# Mutating a nanobody against RfaH

The nanobody covers a largely hydrophobic surface of strands, loops and a helix, bordered by charged residues, on the bacterial transcription antitermination protein RfaH. All structures and binding effects here are computed, not measured.

Target: MSTGQASWYLIHAKPRQEALADENLRRQGYETYLPLIRVWRRRQGRNVEVIEPMFPRYLFIRLTESVDDFGPIRSTYGVSNLVRFGQDPARVPDDLIAAIRAHEDEQGIHPHPEPQLKRGDRVRLLAGPMAGYEAIFQARSGQERVLLLIEIAGKLARMKVSAHHIERA

Starting nanobody: DVQLVESGGGLVQPGGSLRLSCAASESIANIYILAWYRQGPGEQRELVAVIFGLGYTIYADSVKGRFTISRDNAKNMVYLLMSNLRPEDTAVYYCNRLFEGPWGQGTQVTVSS

Predicted starting complex, target first:
């Protein structure tokens, strides 16, 4: 039995109730961590930026097995269960939590994942007059735009579009 | 909605090894927590191994040291390498994100004495 040493554990939240679970666990005095991430979501043909749980349906809780009462966790509003291997709570490595935190911005939120695109990758346009067309990724042009090679009427043309308006095909 | 299809199960003698595969229908690069579960005859489905983004892993005590979960984001694959198999490892094995359903058909592993 490890005495006096806290560990991180994994909470399974009810769908779309991660923030509620986090808030309610904190109100009960537990230390929690709900990592959030900026993502692009498609709405009405456009990409909009939203902030979501980095791990949908999961958040982390810091507990000391010999000190903390694990009983109230399951009955907390927004919580489905404490994740277990059989009867044992699933311990999360401390260095994973540290690695996640290290990528947060000044607002404590993870930035968008950057696309891992290389010259020659096929992409599909998500917005604009060429929405639905496929093109070939050439390069990034600054932080917000990408250069594409697209075939129009049998000829190849270069165009710059928002990086947020393409996806890997 | 990412579909995950399990394969690689089979009949093996105690002490043997198998590698299970889980093929995703779409990129798994943005799915940070993936897991293998198993369900033995007449038993409830249980969590066996978890792999986080960045490569961190955790395991049920009953398989720790014998099973290794891994992921290959470039191939959209999750693996479970099982070694030193025991009769009590006999189960249908499922790959999924860490939440219930929908479940695939799974892949049967049978360890016969």
């Amino acid at each position: 039995m490890s005495t006096g040493q806290a560990s991180w554990y994994l909470i399974h939240a009810k769908p779309r109730q991660e923030a509620l679970a986090d808030e309610n666990l904190r109100r009960q005095g537990y230390e929690t961590y709900l990592p959030l991430i900026r993502v692009w979501r498609r709405r009405q043909g456009r990409n909009v930026e939203v902030i979501e749980p980095m791990f949908p349906r999961y958040l982390f809780i810091r507990l000391t097995e010999s000190v903390d009462d694990f009983g109230p966790i399951r009955s907390t509003y927004g919580v489905s269960n404490l994740v277990r291997f059989g009867q044992d709570p699933a311990r999360v490595p401390d260095d994973l939590i540290a690695a996640i935190r290290a990528h947060e911005d000044e607002q404590g939120i993870h930035p968008h994942p950057e696309p891992q695109l290389k010259r020659g990758d096929r992409v599909r346009l998500l917005a604009g007059p060429m929405a639905g067309y496929e093109a070939i990724f050439q390069a990034r042009s600054g932080q917000e735009r990408v250069l594409l090679l697209i075939e129009i009427a049998g000829k190849l043309a270069r165009m710059k579009v928002s990086a947020h308006h393409i996806e890997r095909a | 909605d990412v579909q995950l299809v399990e394969s690689g199960g089979g009949l093996v003698q105690p002490g043997g090894s198998l590698r299970l595969s889980c093929a995703a229908s779409e990129s798994i690069a943005n799915i940070y927590i993936l897991a293998w579960y198993r369900q033995g005859p007449g038993e409830q489905r249980e969590l066996v191994a978890v792999i986080f983004g960045l490569g961190y892993t955790i395991y049920a005590d009953s398989v720790k040291g014998r099973f290794t979960i891994s992921r290959d984001n470039a191939k959209n694959m999750v693996y479970l390498l099982m070694s030193n198999l025991r009769p009590e490892d006999t189960a249908v094995y499922y790959c999924n994100r860490l939440f219930e359903g929908p479940w695939g058909q799974g892949t049967q592993v049978t360890v016969s004495s």

Numbering is sequential along each chain. Each round mutates the parent, meaning the best nanobody so far.

## Round 1: tyrosine 56 to isoleucine, phenylalanine 99 to proline

In CDR2, Tyr56 rests on the target's helical Asp95 and Leu96. In CDR3, Phe99 contacts target His12 and Arg57, with a backbone hydrogen bond to Tyr58. The pair is predicted to weaken binding, and no reliable pose emerges. Proline may distort CDR3, or isoleucine may cover the helix poorly.

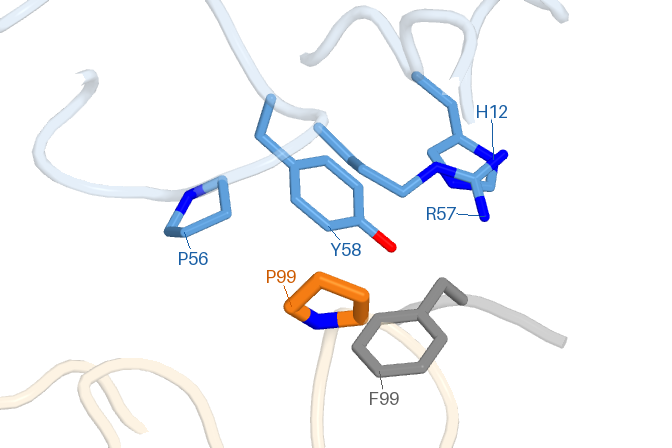
Phenylalanine 99 to proline near target His12, Arg57 and Tyr58, with the old side chain gray, the new orange and the target blue. Only one of the repeated predictions is pictured each time, with dashes for its possible hydrogen bonds; the text goes by what most predictions agree on, which may be fewer bonds.

## Round 2: asparagine 30 to phenylalanine, glycine 53 to tyrosine, leucine 98 to valine

Asn30 in CDR1 grazes target Pro113, Gly53 has no stable partner, and Leu98 contacts and backbone-bonds to target Tyr58. Predicted binding is improved, making this the parent. Phe30 settles on target Pro113 and Tyr53 on Met54, Phe55 and Ile100, while Val98 retains only faint contacts. The rings plausibly bury more hydrophobic surface, though neither is tested alone.

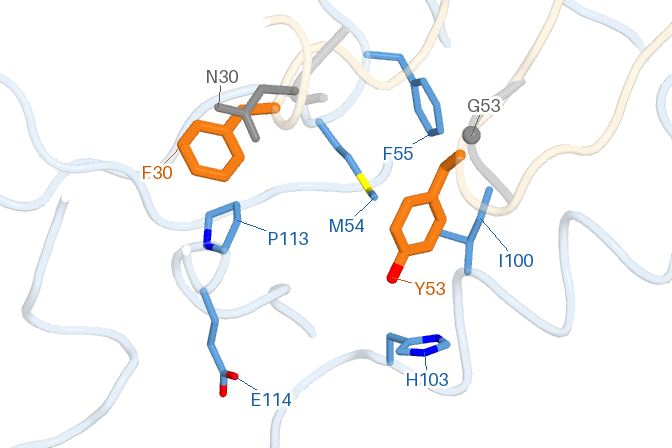
Glycine 53 to tyrosine and asparagine 30 to phenylalanine, with target Met54, Phe55, Ile100 and Pro113.

## Round 3: tyrosine 53 to lysine, arginine 97 to tryptophan

Tyr53 covers target Met54, Phe55 and Ile100; Arg97 in CDR3 has no consistent contact. Affinity is expected to drop sharply, and the placement becomes uncertain. Lysine probably suits that greasy patch badly, and tryptophan could crowd CDR3.

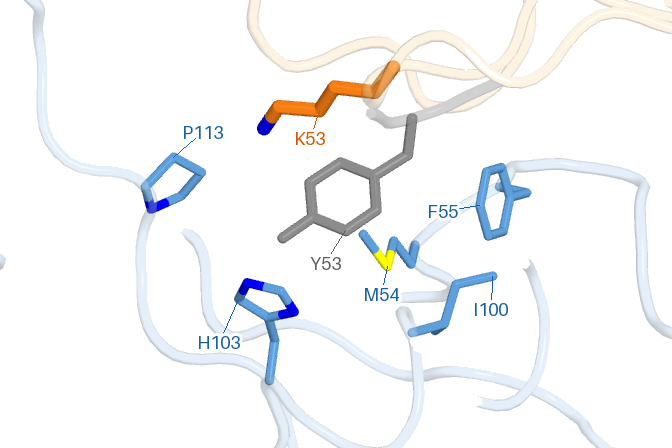
Tyrosine 53 to lysine, overlaid on the parent's pose near target Met54, Phe55 and Ile100.

## Round 4: phenylalanine 52 to valine, isoleucine 58 to methionine

These CDR2 residues meet target Phe60 and Leu96 (Phe52), and Phe85 and Pro93 (Ile58). The variant is inferior by the score. Val52 touches target Phe55 and Leu96 but misses Phe60, while Met58 adds Val92. Valine may be too short to fill the ring's space.

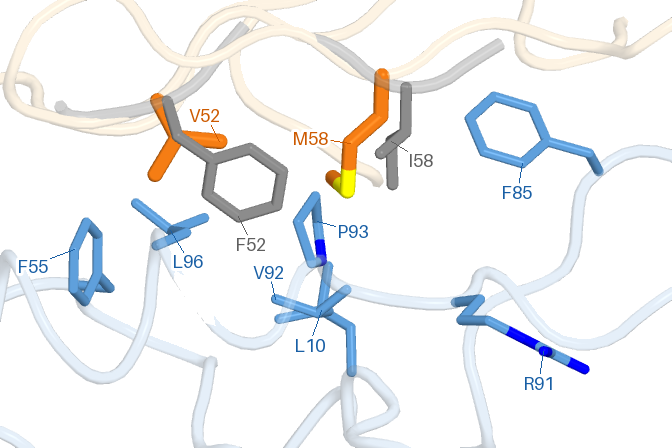
Phenylalanine 52 to valine and isoleucine 58 to methionine, among target Phe55, Phe85, Val92, Pro93 and Leu96.

## Round 5: tyrosine 59 to arginine, valine 98 to tyrosine

Tyr59 brushes target Phe85, and Val98 skims target Pro56, Arg57 and Tyr58. The mutations are predicted to strengthen binding greatly, and both are kept. Arg59 stays peripheral, but Tyr98 lies against target Arg57, which now forms a salt bridge with the nanobody's Glu100. Aromatic rings pair well with arginine, so Tyr98 seems the likelier contributor.

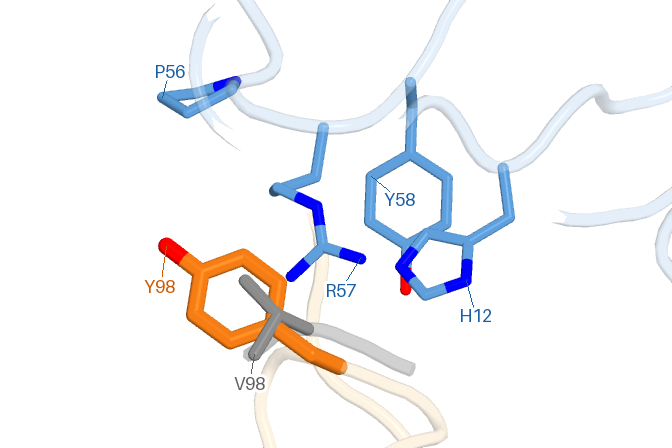
Valine 98 to tyrosine beside target Pro56, Arg57 and Tyr58.

## Round 6: tyrosine 53 to leucine, tyrosine 98 to leucine

Tyr53 sits on target Met54, Phe55 and Ile100, and Tyr98 on target Arg57. Predicted binding is greatly reduced. Leu53 finds no lasting partner, while Leu98 recovers its original contact and backbone bond with target Tyr58. Hydrophobicity alone apparently cannot replace the reach of these rings.

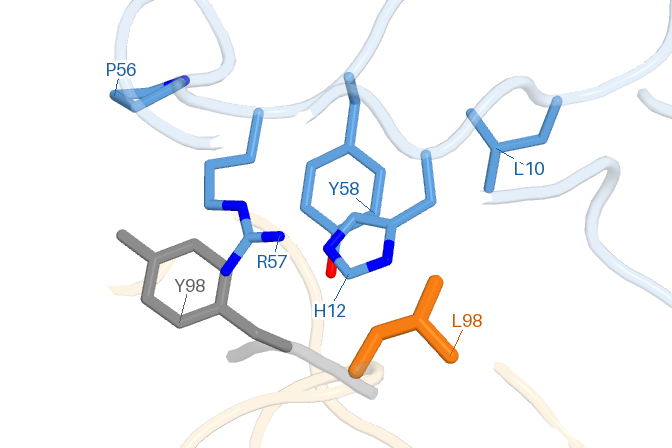
Tyrosine 98 to leucine near target Arg57 and Tyr58.

## Round 7: phenylalanine 52 to valine, isoleucine 58 to valine

In this parent, Phe52 meets target Leu10, Phe60, Val92 and Leu96, and Ile58 meets target Phe85, Val92 and Pro93. The pair is expected to reduce affinity substantially. The nanobody slides: Val52 only grazes the target helix, Val58 moves to target Asp95 and Leu96, and framework Leu47 leaves target Phe85. Shrinking both side chains probably loosens the hydrophobic fit.

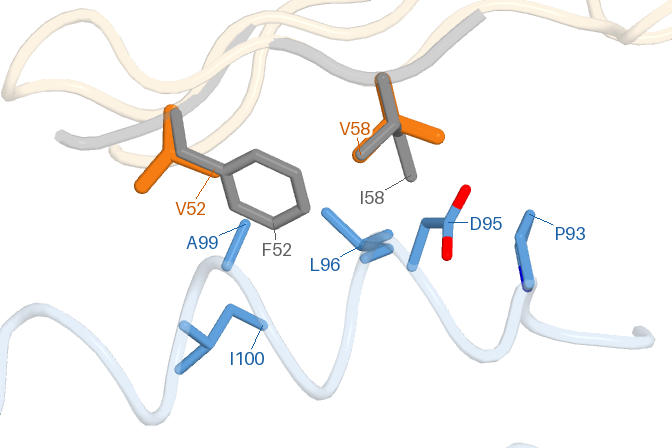
Phenylalanine 52 and isoleucine 58 to valine near target Asp95 and Leu96, with the parent overlaid on the new pose.

## Round 8: arginine 97 to leucine, phenylalanine 99 to aspartate

Arg97 now has a backbone hydrogen bond to target Tyr58, and Phe99 contacts target His12 and Val83. This variant is superior by the score and becomes the parent. Leu97 keeps the bond, Asp99 makes little contact, and Tyr53 gains target His110. The contacts do not clearly explain the gain, though a more negative CDR3 may suit target Arg57.

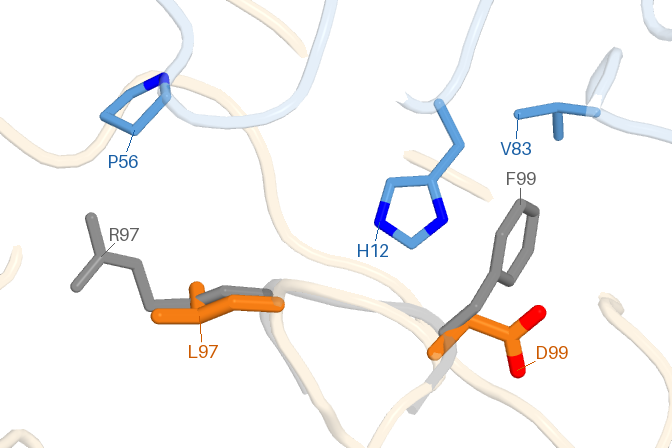
Phenylalanine 99 to aspartate and arginine 97 to leucine, with target His12, Pro56 and Val83.

## Round 9: tyrosine 32 to phenylalanine, tyrosine 53 to glutamate, tyrosine 56 to glycine

Tyr32 in CDR1 and Tyr53 share target Met54 and Phe55, with Tyr53 also hydrogen-bonding to target His110. Tyr56 lies along the target helix, bonded to the backbone of Asp95. Together the mutations are predicted to weaken binding severely, leaving no dependable pose. Charge at 53 and the missing side chain at 56 are likelier causes than the conservative change at 32.

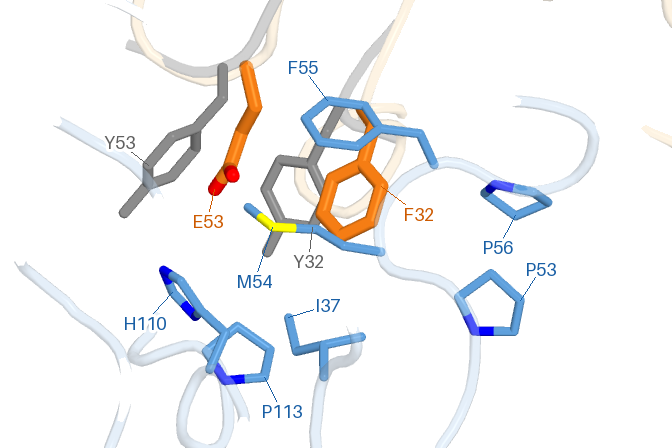
Tyrosine 53 to glutamate and tyrosine 32 to phenylalanine, overlaid on the parent's pose near target Met54, Phe55 and His110.

## Round 10: phenylalanine 30 to lysine, glutamate 100 to tyrosine

Phe30 rests on target Pro113, while Glu100 touches target His12 and pairs with Arg57. Predicted binding is reduced. Lys30 still reaches target Pro113 and Tyr100 contacts Arg57, but the salt bridge is gone and Tyr53 loses target His110. The missing charge pair is a plausible cause.

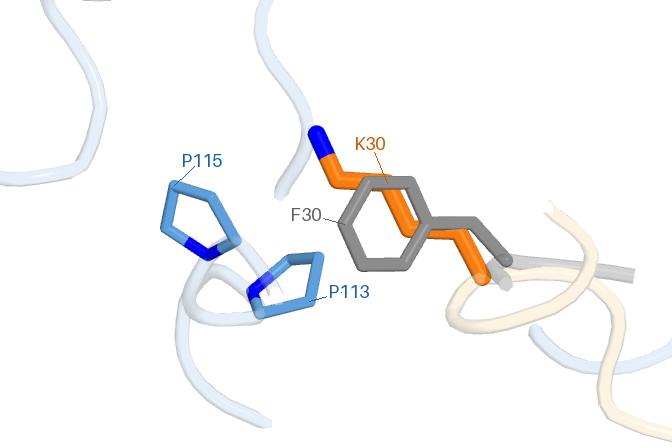
Phenylalanine 30 to lysine beside target Pro113 and Pro115.

## Round 11: phenylalanine 52 to isoleucine, tyrosine 56 to arginine

Phe52 occupies the target's Leu10, Phe60, Val92 and Leu96 cluster, and Tyr56 covers target Asp95, Leu96 and Ala99. Expected affinity falls steeply. The nanobody docks differently, with Ile52 on target Phe85 and Arg56 just reaching Arg91. Without these rings, CDR2 seemingly loses its hold on the helix.

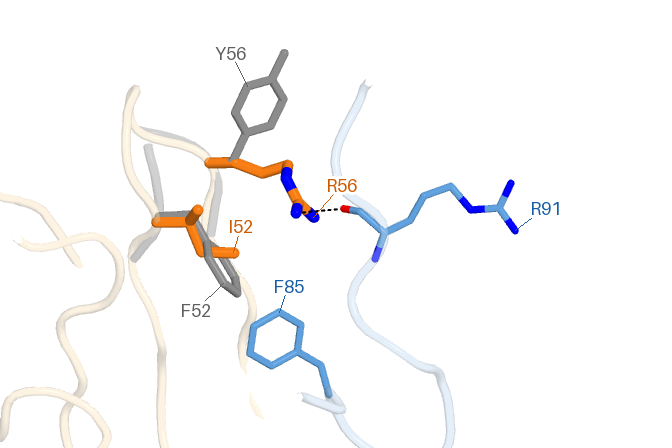
Phenylalanine 52 to isoleucine and tyrosine 56 to arginine near target Phe85 and Arg91, with the parent overlaid on the new pose.

## Round 12: tyrosine 32 to histidine, tyrosine 53 to serine, tyrosine 56 to valine

Tyr32 spans target Ile37, Met54 and Phe55, while Tyr53 and Tyr56 hydrogen-bond to target His110 and Asp95, respectively. The variant is far inferior by the score. His32 misses target Ile37, Ser53 hardly reaches Met54, and Val56 contacts Pro93 and Leu96. Both hydrogen bonds disappear, and the smaller side chains probably bury less surface.

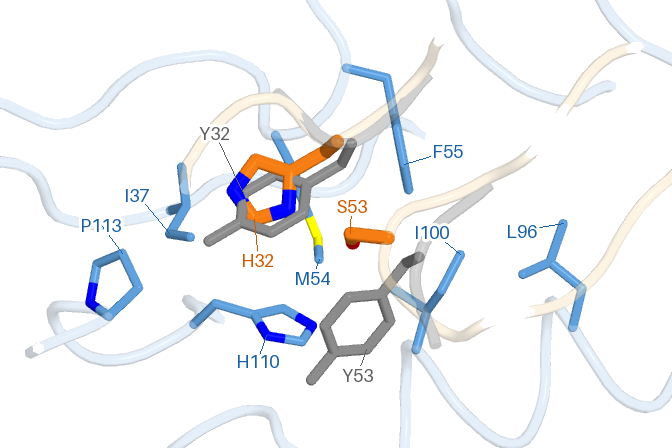
Tyrosine 53 to serine and tyrosine 32 to histidine, with target Ile37, Met54, Phe55 and His110.

## Round 13: tyrosine 53 to glycine, tyrosine 98 to leucine

Tyr53 bridges target Met54, Phe55, Ile100 and His110. Tyr98 lies on target Pro56 and Arg57, with a backbone bond to His12. Restoring the starting residues is predicted to weaken binding. The pose shifts, Gly53 has no regular contact, Leu98 returns to target Tyr58, and Tyr32 loses its partners. The rings may help hold neighboring residues in place.

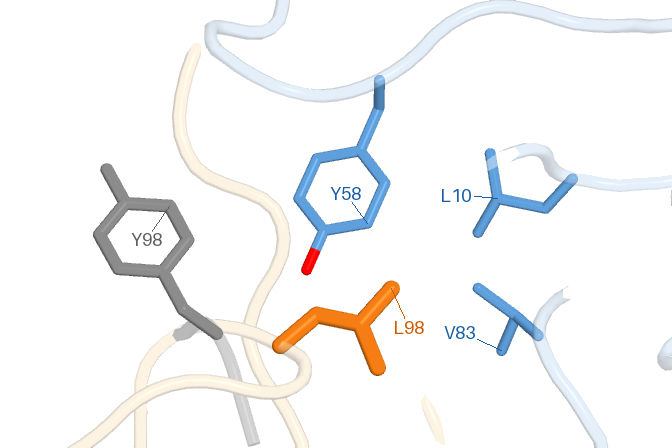
Tyrosine 98 to leucine near target Leu10, Tyr58 and Val83, with the parent overlaid on the new pose.

## Round 14: leucine 54 to tyrosine, arginine 59 to lysine, tyrosine 98 to glycine

Leu54 lightly touches target Ala99 and His103, Arg59 brushes target Phe85, and Tyr98 engages target His12, Pro56 and Arg57. Predicted binding is much reduced, with no trustworthy pose. Glycine removes the ring and may loosen CDR3, although Tyr54 could also crowd the target helix.

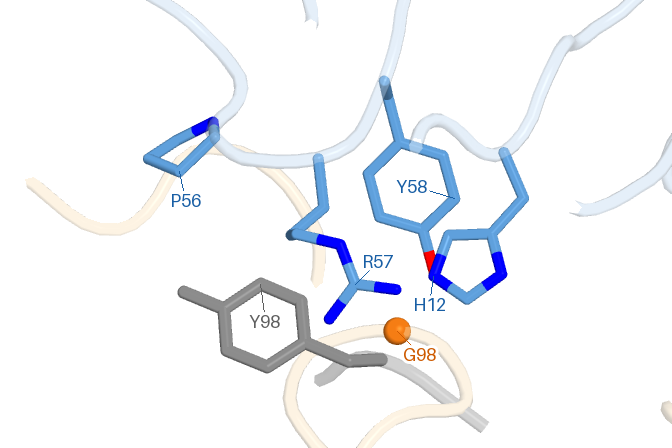
Tyrosine 98 to glycine, overlaid on the parent's pose near target His12, Pro56 and Arg57.

## Round 15: tyrosine 32 to isoleucine, leucine 97 to valine

Tyr32 covers target Ile37, Met54 and Phe55, and Leu97 backbone-bonds to target Tyr58. The mutations are expected to reduce affinity markedly. The nanobody shifts, Ile32 moves onto target Phe55, Tyr58 and Phe60, and Val97 loses the bond. These beta-branched residues may reposition both loops.

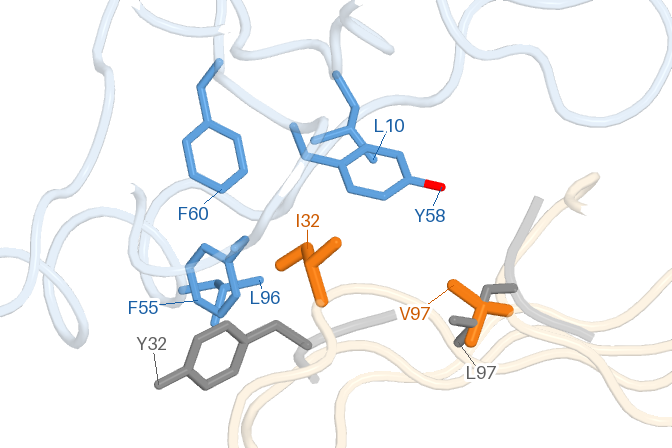
Tyrosine 32 to isoleucine and leucine 97 to valine near target Phe55, Tyr58 and Phe60, with the parent overlaid on the new pose.

## The resulting nanobody

The best design comes from round 8 and carries Phe30, Tyr53, Arg59, Leu97, Tyr98 and Asp99. Its modelled interface is confident, and its predicted binding is far stronger than at the start.

Final nanobody: DVQLVESGGGLVQPGGSLRLSCAASESIAFIYILAWYRQGPGEQRELVAVIFYLGYTIRADSVKGRFTISRDNAKNMVYLLMSNLRPEDTAVYYCNLYDEGPWGQGTQVTVSS

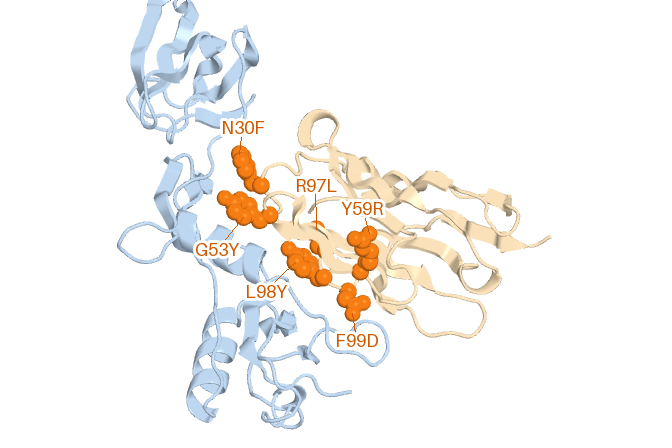
The final complex, with RfaH pale blue, the nanobody pale orange and side chains differing from the start as orange spheres.

## What RfaH wants from a binder

The predictions favor aromatic coverage of the hydrophobic surface: Phe52 against target Leu10, Phe60, Val92 and Leu96, Tyr32 and Tyr53 over target Met54 and Phe55, and Tyr56 along the helix. Tyr53 and Tyr56 also supply hydrogen bonds. Aliphatic Leu47 and Ile58 cover target Phe85, and Phe30 caps target Pro113.

At the polar edge, they favor Tyr98 and acidic Glu100 around target Arg57, with the backbone of 97 bonded to target Tyr58. Position 99 does not appear to need a ring.

They disfavor shrinking the rings at 32, 52, 53, 56 and 98, placing charge at 53 or 56, and losing the salt bridge. Since mutations always come in groups, these preferences for individual positions remain inferences.